# Interface mutations in a minibinder against A-type ATP synthase subunit F

Target, subunit F from unclassified Candidatus Bathyarchaeota: MEIALVAEKDTVTCFKLAGLKRVYSVKNAGEAEKLVNELLKESNLGVILIAERFIDQIHGMMDKIAERKYPLIIPIPGMLAPAAVKTDFIVELIRRKTGVEVKL

Starting binder, 86 residues: SSSGSPAARLARGAVRPFRALLRARRIIRREIRAMRARGSSEELIEVWRERVELLVELMERLAPLPGVREPAREAEEEEEEAEEEE

Folding the sequences together gives this model.
């Protein structure tokens, strides 16, 4: 099982320097959505980290993601932006994966 | 090297992503505990434990970065407590 990162250039560069192999630099939420759709076809990703600035674009995929055993999608803040962790998204995703009713 | 180097600036900015990983690990561990309490299958629990392991490995790669010393210390304390529960 592997972990992948989908984020803006600065975040990607940081994680790459730390040794993360599966890093993907995207310029906007549309690119992020397209890339996530492709990554969902892979069977070896346990976790996808996504820059929280793209999470609203991914939220429409919540049902599709929740039905899968893998991956879990975790939003992370940008390195230069104010911290705004989207814990609602991860809590919501966990609830859907465990069959608990999810409030949006 | 100087504190103004591109690599040094990137390293200092890693605290925010690192804290998000730490929070995610806490949330997933809480869910694992709830799964055990309600008698979920070991197969399902193992899937979620595998996610925690992935996060721990990444957090360990980030821990040497200068900006993450304090949250890395906090993460190590939580890991030790979790091992005692196991």
């Amino acid at each position: 099982m592997e972990i992948a990162l989908v984020a803006e250039k600065d975040t990607v560069t940081c994680f790459k320097l730390a040794g993360l192999k599966r890093v993907y630099s995207v310029k906007n939420a549309g690119e992020a959505e397209k890339l996530v759709n492709e990554l969902l076809k892979e069977s070896n990703l346990g976790v996808i980290l996504i820059a929280e600035r793209f999470i609203d674009q991914i939220h429409g995929m919540m049902d599709k993601i929740a039905e899968r055993k893998y991956p879990l999608i975790i939003p992370i803040p940008g390195m230069l932006a104010p911290a705004a962790v989207k814990t609602d998204f991860i809590v919501e995703l966990i609830r859907r994966k465990t069959g608990v009713e999810v409030k949006l | 090297s100087s504190s103004g180097s591109p690599a040094a600036r990137l390293a200092r900015g890693a605290v925010r992503p690192f804290r998000a990983l730490l929070r995610a690990r806490r949330i997933i561990r809480r869910e694992i505990r709830a799964m055990r309490a309600r008698g979920s299958s070991e197969e399902l629990i193992e899937v979620w434990r595998e996610r925690v392991e992935l996060l721990v490995e990444l957090m360990e790669r980030l821990a040497p970065l200068p900006g993450v010393r304090e949250p890395a210390r906090e993460a190590e304390e939580e890991e030790e407590e979790a091992e005692e529960e196991e």

The site centers on a hydrophobic surface formed by target Phe15, Val47, Leu49, Leu72 and Ile74, bordered by the loop following Pro77 and the helix carrying Ile94 and Lys97. The binder's first two helices lie across it. All structures and effects on binding are computed estimates, untested by experiment. Each step mutates the template, the best binder so far.

## Step 1: Arg16→Tyr

Binder Arg16, in helix 1, rests on target Pro77 and hydrogen-bonds to the Ala81 backbone. Probably, the models suggest, Arg16→Tyr leaves the binder holding the target less tightly. The tyrosine reaches target Thr11, Cys14, Phe15 and Pro77 through Met79, bonding to the Pro77 backbone. However, the binder shifts and its Leu10 loses contacts, so accommodating the ring may cost more than it returns.

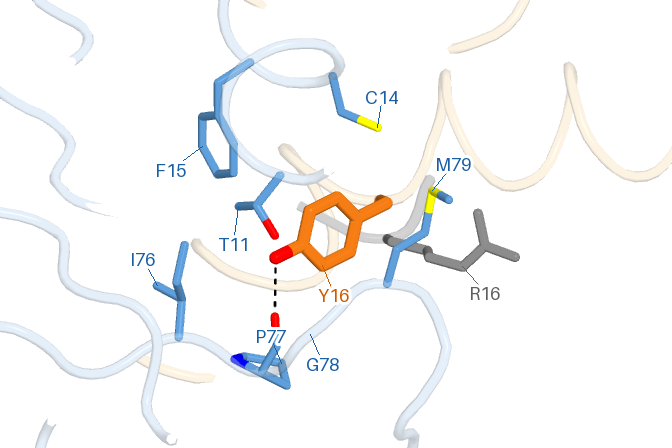
Arg16→Tyr, with the old binder laid onto the new pose, shows the old side chain in gray, the new in orange, and target residues including Phe15 and Pro77 in blue. In every panel, a dashed line is a polar contact in that particular model; the text follows the consensus of the predictions, so the two can differ.

## Step 2: Pro17→Gln

Binder Pro17, in helix 1, touches target Phe15 and Met79. If Pro17→Gln is introduced, binding is predicted to improve. Glutamine keeps the Met79 contact and hydrogen-bonds to target Thr11 and the Pro77 backbone. Its amide plausibly satisfies polar groups that proline cannot. This variant becomes the template.

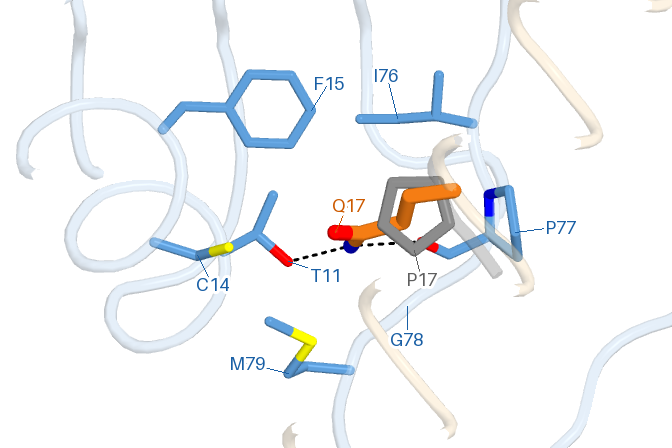
Pro17→Gln beside target Thr11, Pro77 and Met79.

## Step 3: Arg61→Leu

Binder Arg61, in helix 2, only grazes target Ala18 and Gly19. There is reason to expect that Arg61→Leu makes binding weaker. Leucine settles against both residues and target Leu20, but helix 1 loses contacts with target Leu49, Leu72 and Ile76. Packing at the edge may come at the center's expense.

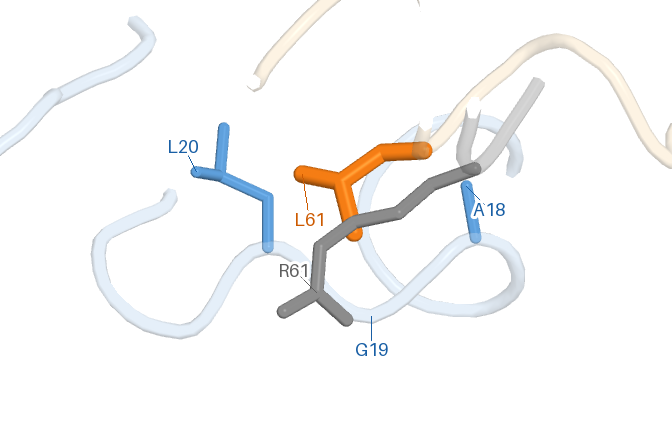
Arg61→Leu beside target Ala18, Gly19 and Leu20.

## Step 4: Leu10→Val, Leu55→Met and Leu58→Arg

Binder Leu10, in helix 1, touches target Met79, while Leu55 and Leu58, in helix 2, cover target Ile74 and Phe15, respectively. Together the mutations appear to impair predicted binding severely. No reliable bound arrangement emerges. Placing arginine's charge on a hydrophobic surface is a plausible cause, although its effect is not isolated.

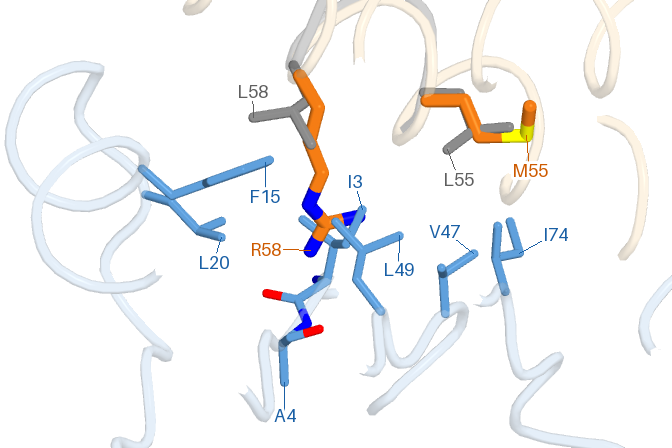
Leu58→Arg and Leu55→Met, laid onto the template's pose, near target Phe15, Leu49 and Ile74.

## Step 5: Arg23→His, Ala24→Met and Trp48→Tyr

In binder helix 1, Arg23 has no steady partner and Ala24 faces target Ile74. Trp48, in helix 2, contacts target Leu72, Ile94 and Lys97. The variant is predicted to lose much of the template's affinity. His23 meets target Thr87, Tyr48 gives up Leu72, and Met24 spreads over target Ile74, Pro75, Val85, Thr87 and Ile90. Nearby binder Ala20 and Leu21 lose contacts, suggesting that methionine's bulk may lift helix 1.

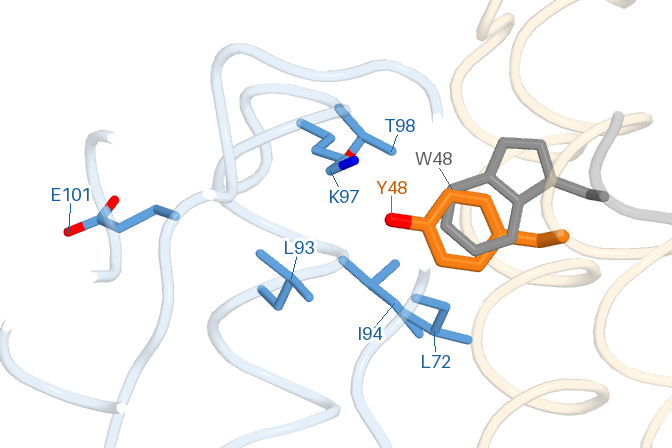
Trp48→Tyr beside target Leu72, Ile94 and Lys97.

## Step 6: Trp48→Tyr, Arg51→Met and Glu85→Ala

Binder Trp48 lies against target Leu72, Ile94 and Lys97. Its helix 2 neighbor Arg51 touches target Val47 and Leu72 and bonds to the Gly46 and Lys69 backbones, but sits near positively charged Lys97. Binder Glu85, in helix 3, makes no steady contact. Probably, these mutations leave the modeled binder more tightly bound.

Tyr48 contacts target Ile94 and Thr98, Met51 fits against target Val47, Tyr70 and Leu72, and Ala85 remains without a partner. Methionine may relieve charge repulsion while preserving hydrophobic packing, but no single mutation can be credited. All three enter the template.

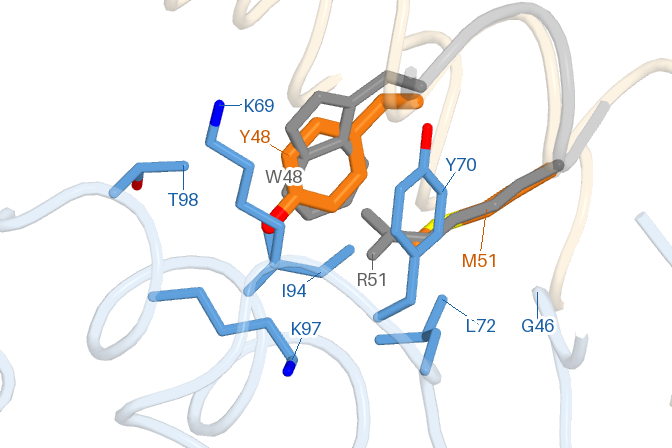
Arg51→Met and Trp48→Tyr among target Tyr70, Leu72, Ile94 and Lys97.

## Step 7: Arg38→His, Leu55→Phe and Leu65→Ala

Binder Arg38, in helix 1, hydrogen-bonds to target Thr98, Leu55 contacts target Ile74, and loop residue Leu65 brushes target Cys14. If these mutations are introduced, binding is expected to weaken sharply. The binder cannot be placed with confidence. Phenylalanine may crowd the interface center, and histidine may be too short to reach Thr98.

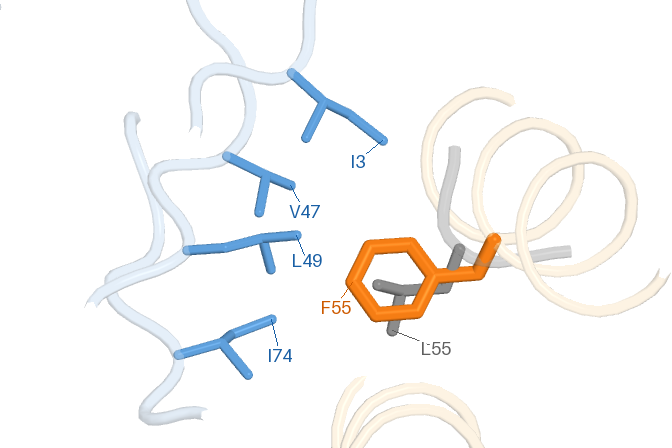
Leu55→Phe near target Val47, Leu49 and Ile74.

## Step 8: Arg16→Tyr, Gln17→Arg and Glu50→Leu

All three binder residues form hydrogen bonds: Arg16 to the target backbone at Met79 and Ala81, Gln17 to target Thr11 and Pro77, and Glu50, in helix 2, to target Tyr70. There is reason to expect that replacing them makes binding much weaker. Modeling yields no dependable complex, possibly because several polar anchors are disturbed at once.

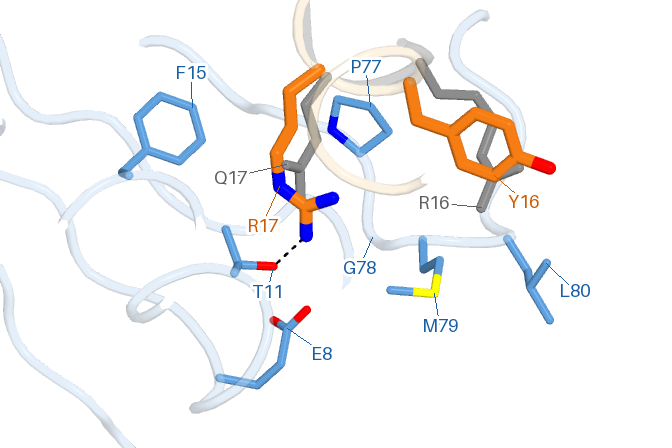
Gln17→Arg and Arg16→Tyr near target Thr11, Pro77 and Met79.

## Step 9: Gln17→Leu

Besides its hydrogen bonds, binder Gln17 touches target Phe15 and Met79. Gln17→Leu appears to impair modeled binding. Leucine contacts target Thr11, Cys14, Phe15 and Ile76, but its side chain cannot hydrogen-bond. Nonpolar packing seems an inadequate substitute for the amide here.

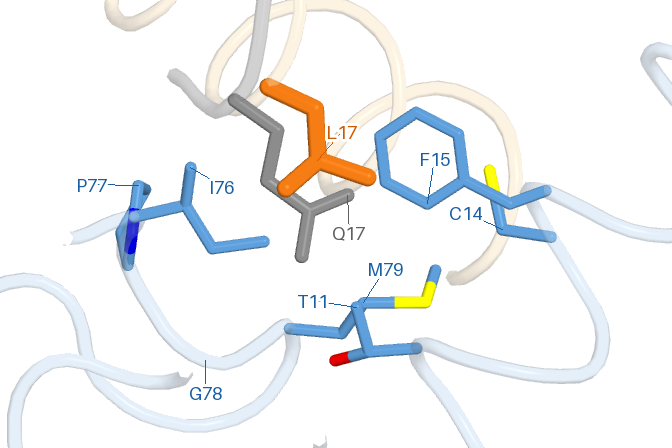
Gln17→Leu beside target Thr11, Cys14, Phe15 and Ile76.

## Step 10: Glu31→Leu, Tyr48→Phe and Met51→Glu

Binder Glu31, in helix 1, touches target Ile94 and forms a salt bridge with Arg95. Tyr48 meets target Ile94 and Thr98, and Met51 meets target Val47, Tyr70 and Leu72. The variant is predicted to keep roughly the template's affinity and is not adopted. Leu31 contacts target Ile94, Thr98, Val100 and Val102, whereas Phe48 retains only Thr98 and Glu51 touches only target Gly46. New packing around Leu31 may offset the losses.

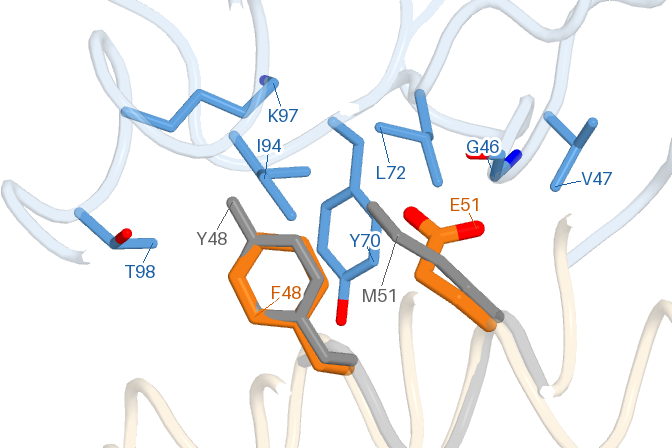
Met51→Glu and Tyr48→Phe near target Gly46, Leu72 and Thr98.

## Step 11: Gln17→Asn

Binder Gln17 bridges target Thr11 and the Pro77 backbone. Probably, Gln17→Asn leaves predicted binding about as tight, and the template keeps glutamine. The shorter amide gives up those bonds but finds the target's Gly78 backbone, still touching Phe15 and Pro77. A hydrogen bond to this loop may matter more than the exact partner.

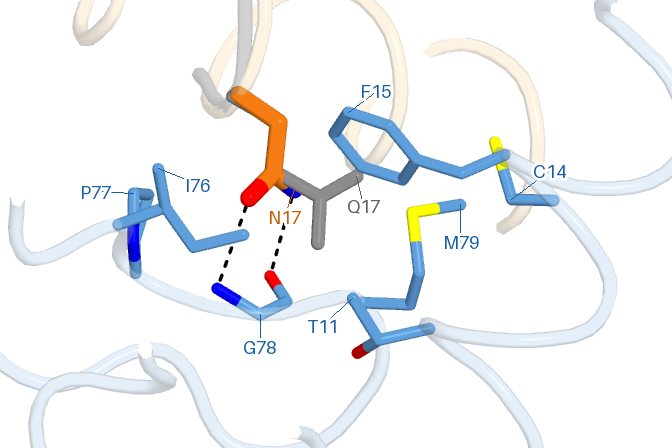
Gln17→Asn beside target Phe15, Pro77 and Gly78.

## Step 12: Gly13→Asp

Binder Gly13, in helix 1, has only glancing contact with target Met79. If Gly13→Asp is introduced, binding is expected to stay about the same, so the template is unchanged. Aspartate touches target Cys14, while binder Gln17 loses its bond to target Thr11. Either these changes balance or that bond contributes little.

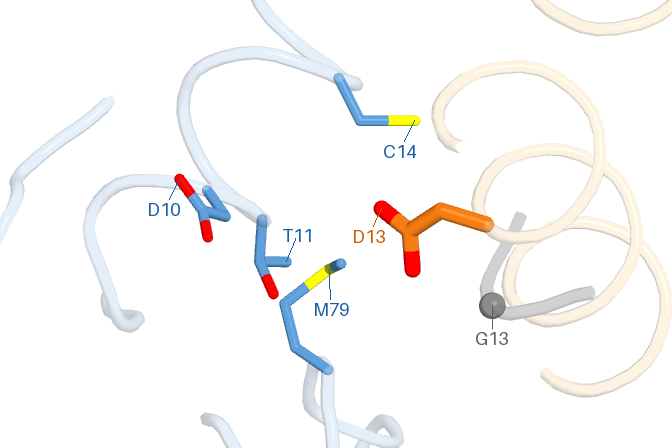
Gly13→Asp near target Thr11, Cys14 and Met79.

## Step 13: Leu10→Ala, Gln17→Leu and Val47→Lys

Binder Leu10 touches target Met79, Gln17 bonds to target Thr11 and Pro77, and binder Val47, in helix 2, rests on target Tyr70. There is reason to expect that these mutations make binding far weaker. The binder docks differently, with Ala10 lacking steady contact, Leu17 on target Cys14 and Phe15, and Lys47 on target Met1. Leu17 is unfavorable alone, and the other mutations seem to compound the loss.

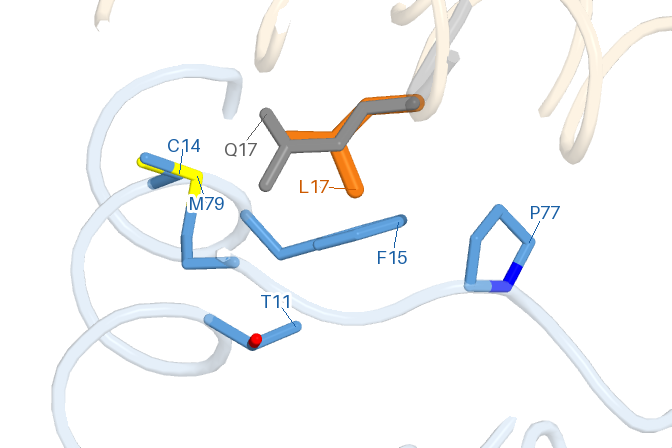
Gln17→Leu, with the old binder laid onto the new pose, near target Cys14 and Phe15.

## Step 14: Leu21→Ala, Glu31→Ala and Arg38→Trp

Along binder helix 1, Leu21 contacts target Leu49, Glu31 pairs with target Arg95, and Arg38 bonds to target Thr98. The combination appears to impair computed binding greatly. The binder's placement becomes uncertain, perhaps because central packing and a salt bridge disappear while a bulky ring replaces a polar contact.

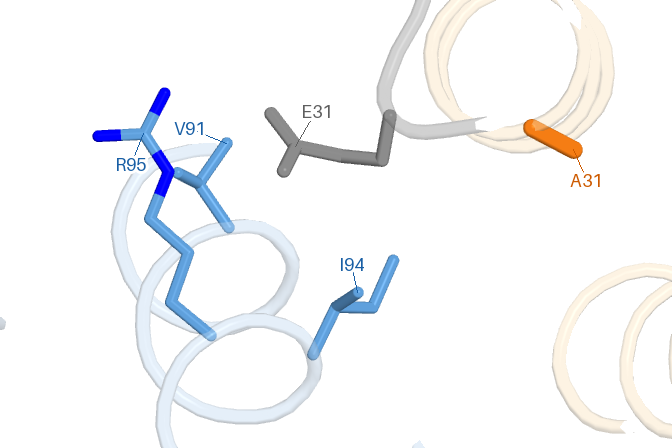
Glu31→Ala, laid onto the template's pose, near target Val91, Ile94 and Arg95.

## Step 15: Tyr48→Glu, Leu54→Met and Leu58→Phe

In binder helix 2, Tyr48 contacts target Ile94 and Thr98, Leu54 covers target Met1 through Ile3 and Gly46, and Leu58 meets target Ile3 and Phe15. The variant is predicted to suffer a large loss of affinity. Met54 adds target Val47 and Phe58 adds target Leu20 and Leu49, but binder Glu48 and Arg38 both lose Thr98. A carboxylate against Ile94, or crowding by Phe58, may outweigh the added contacts.

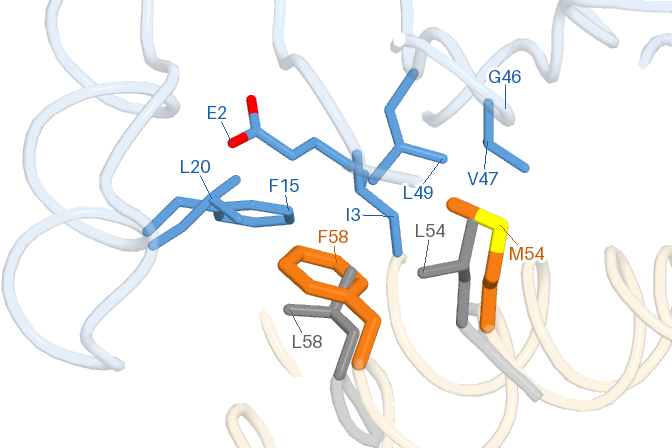
Leu54→Met and Leu58→Phe among target Ile3, Phe15, Val47 and Leu49.

## Step 16: Ile27→Tyr, Met51→Val and Arg61→Leu

Binder Ile27, in helix 1, contacts target Thr87 and Ile90, Met51 spans target Val47, Tyr70 and Leu72, and Arg61 skims target Ala18. Probably, these mutations leave the modeled binder far less tightly bound. Tyr27 finds no steady partner, Val51 keeps only target Val47, and Leu61 leans on Ala18. The binder shifts, and lost helix 1 contacts with target Phe15, Leu49 and Ile74 may explain the decline.

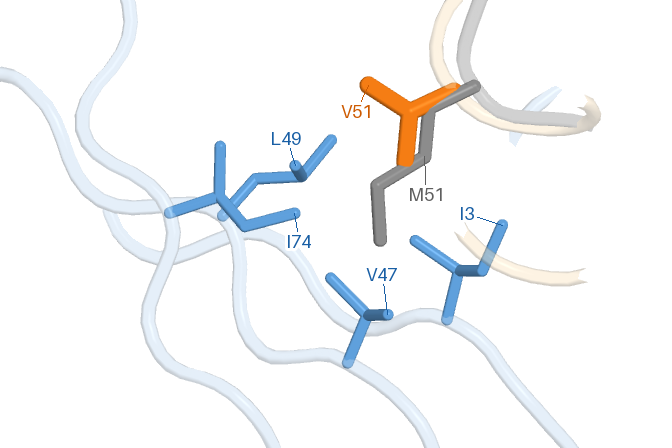
Met51→Val, with the old binder laid onto the new pose, near target Val47, Leu49 and Ile74.

## Step 17: Arg23→Asn, Ile28→Glu and Leu58→Phe

Binder Arg23 scarcely reaches target Val85 and Thr87, Ile28 in helix 1 contacts target Leu72, and Leu58 contacts target Ile3 and Phe15. If these mutations are introduced, binding is predicted to weaken drastically. No convincing complex results. A charge facing Leu72 is a likely liability, although Phe58, also present in step 15, may contribute.

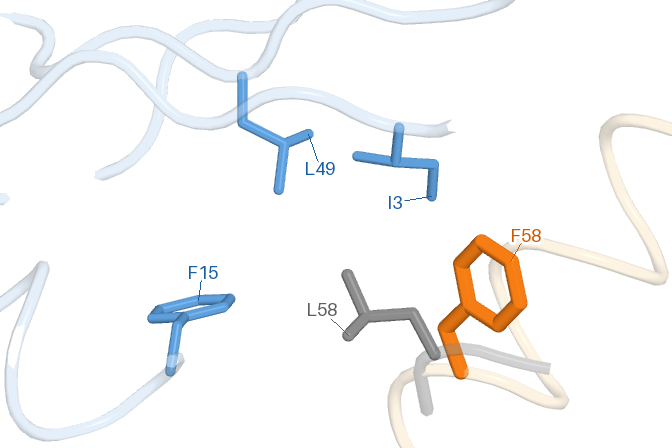
Leu58→Phe, laid onto the template's pose, near target Ile3, Phe15 and Leu49.

## The final design and what the target favors

The best design is the step 6 template, carrying Pro17→Gln, Trp48→Tyr, Arg51→Met and Glu85→Ala. Its predicted binding is far better than the starting binder's.

Final binder: SSSGSPAARLARGAVRQFRALLRARRIIRREIRAMRARGSSEELIEVYREMVELLVELMERLAPLPGVREPAREAEEEEEEAEEAE

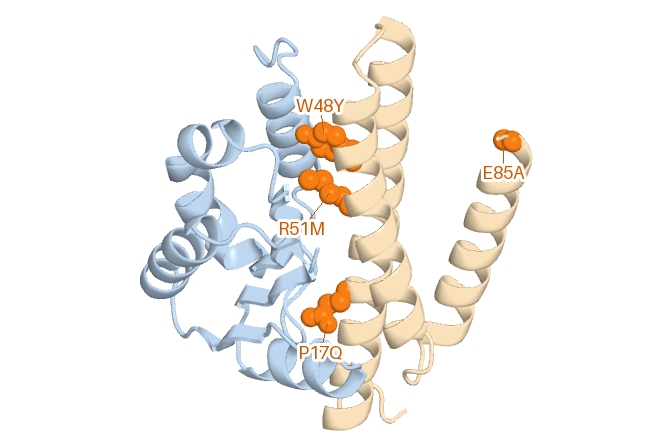
The final complex, with the target pale blue, the binder pale orange, and side chains that differ from the start as orange spheres.

The predictions favor two helices presenting a largely aliphatic face to the target's hydrophobic center. Binder Leu21, Ala24, Ile28, Met51, Leu54, Leu55 and Leu58 cover target Ile3, Phe15, Val47, Leu49, Leu72 and Ile74, while binder Ile27 and aromatic Tyr48 engage the adjoining helix.

At the rim, the clearest preference is for an amide at binder position 17 that hydrogen-bonds to the target backbone at Pro77 or Gly78. The favored model also pairs binder Arg16 with that loop, Glu31 with target Arg95, Arg38 with target Thr98, and Glu50 with target Tyr70, although Leu31 is tolerated alongside Phe48 and Glu51.

Single mutations argue against tyrosine at binder position 16 and leucine at 17 or 61. Combined mutations argue, less certainly, against charge at 28, 48 or 58, positive charge at 51, and extra bulk at 24, 27, 55 or 58. Overall, the predictions favor added contacts only when both helices stay seated on the hydrophobic center.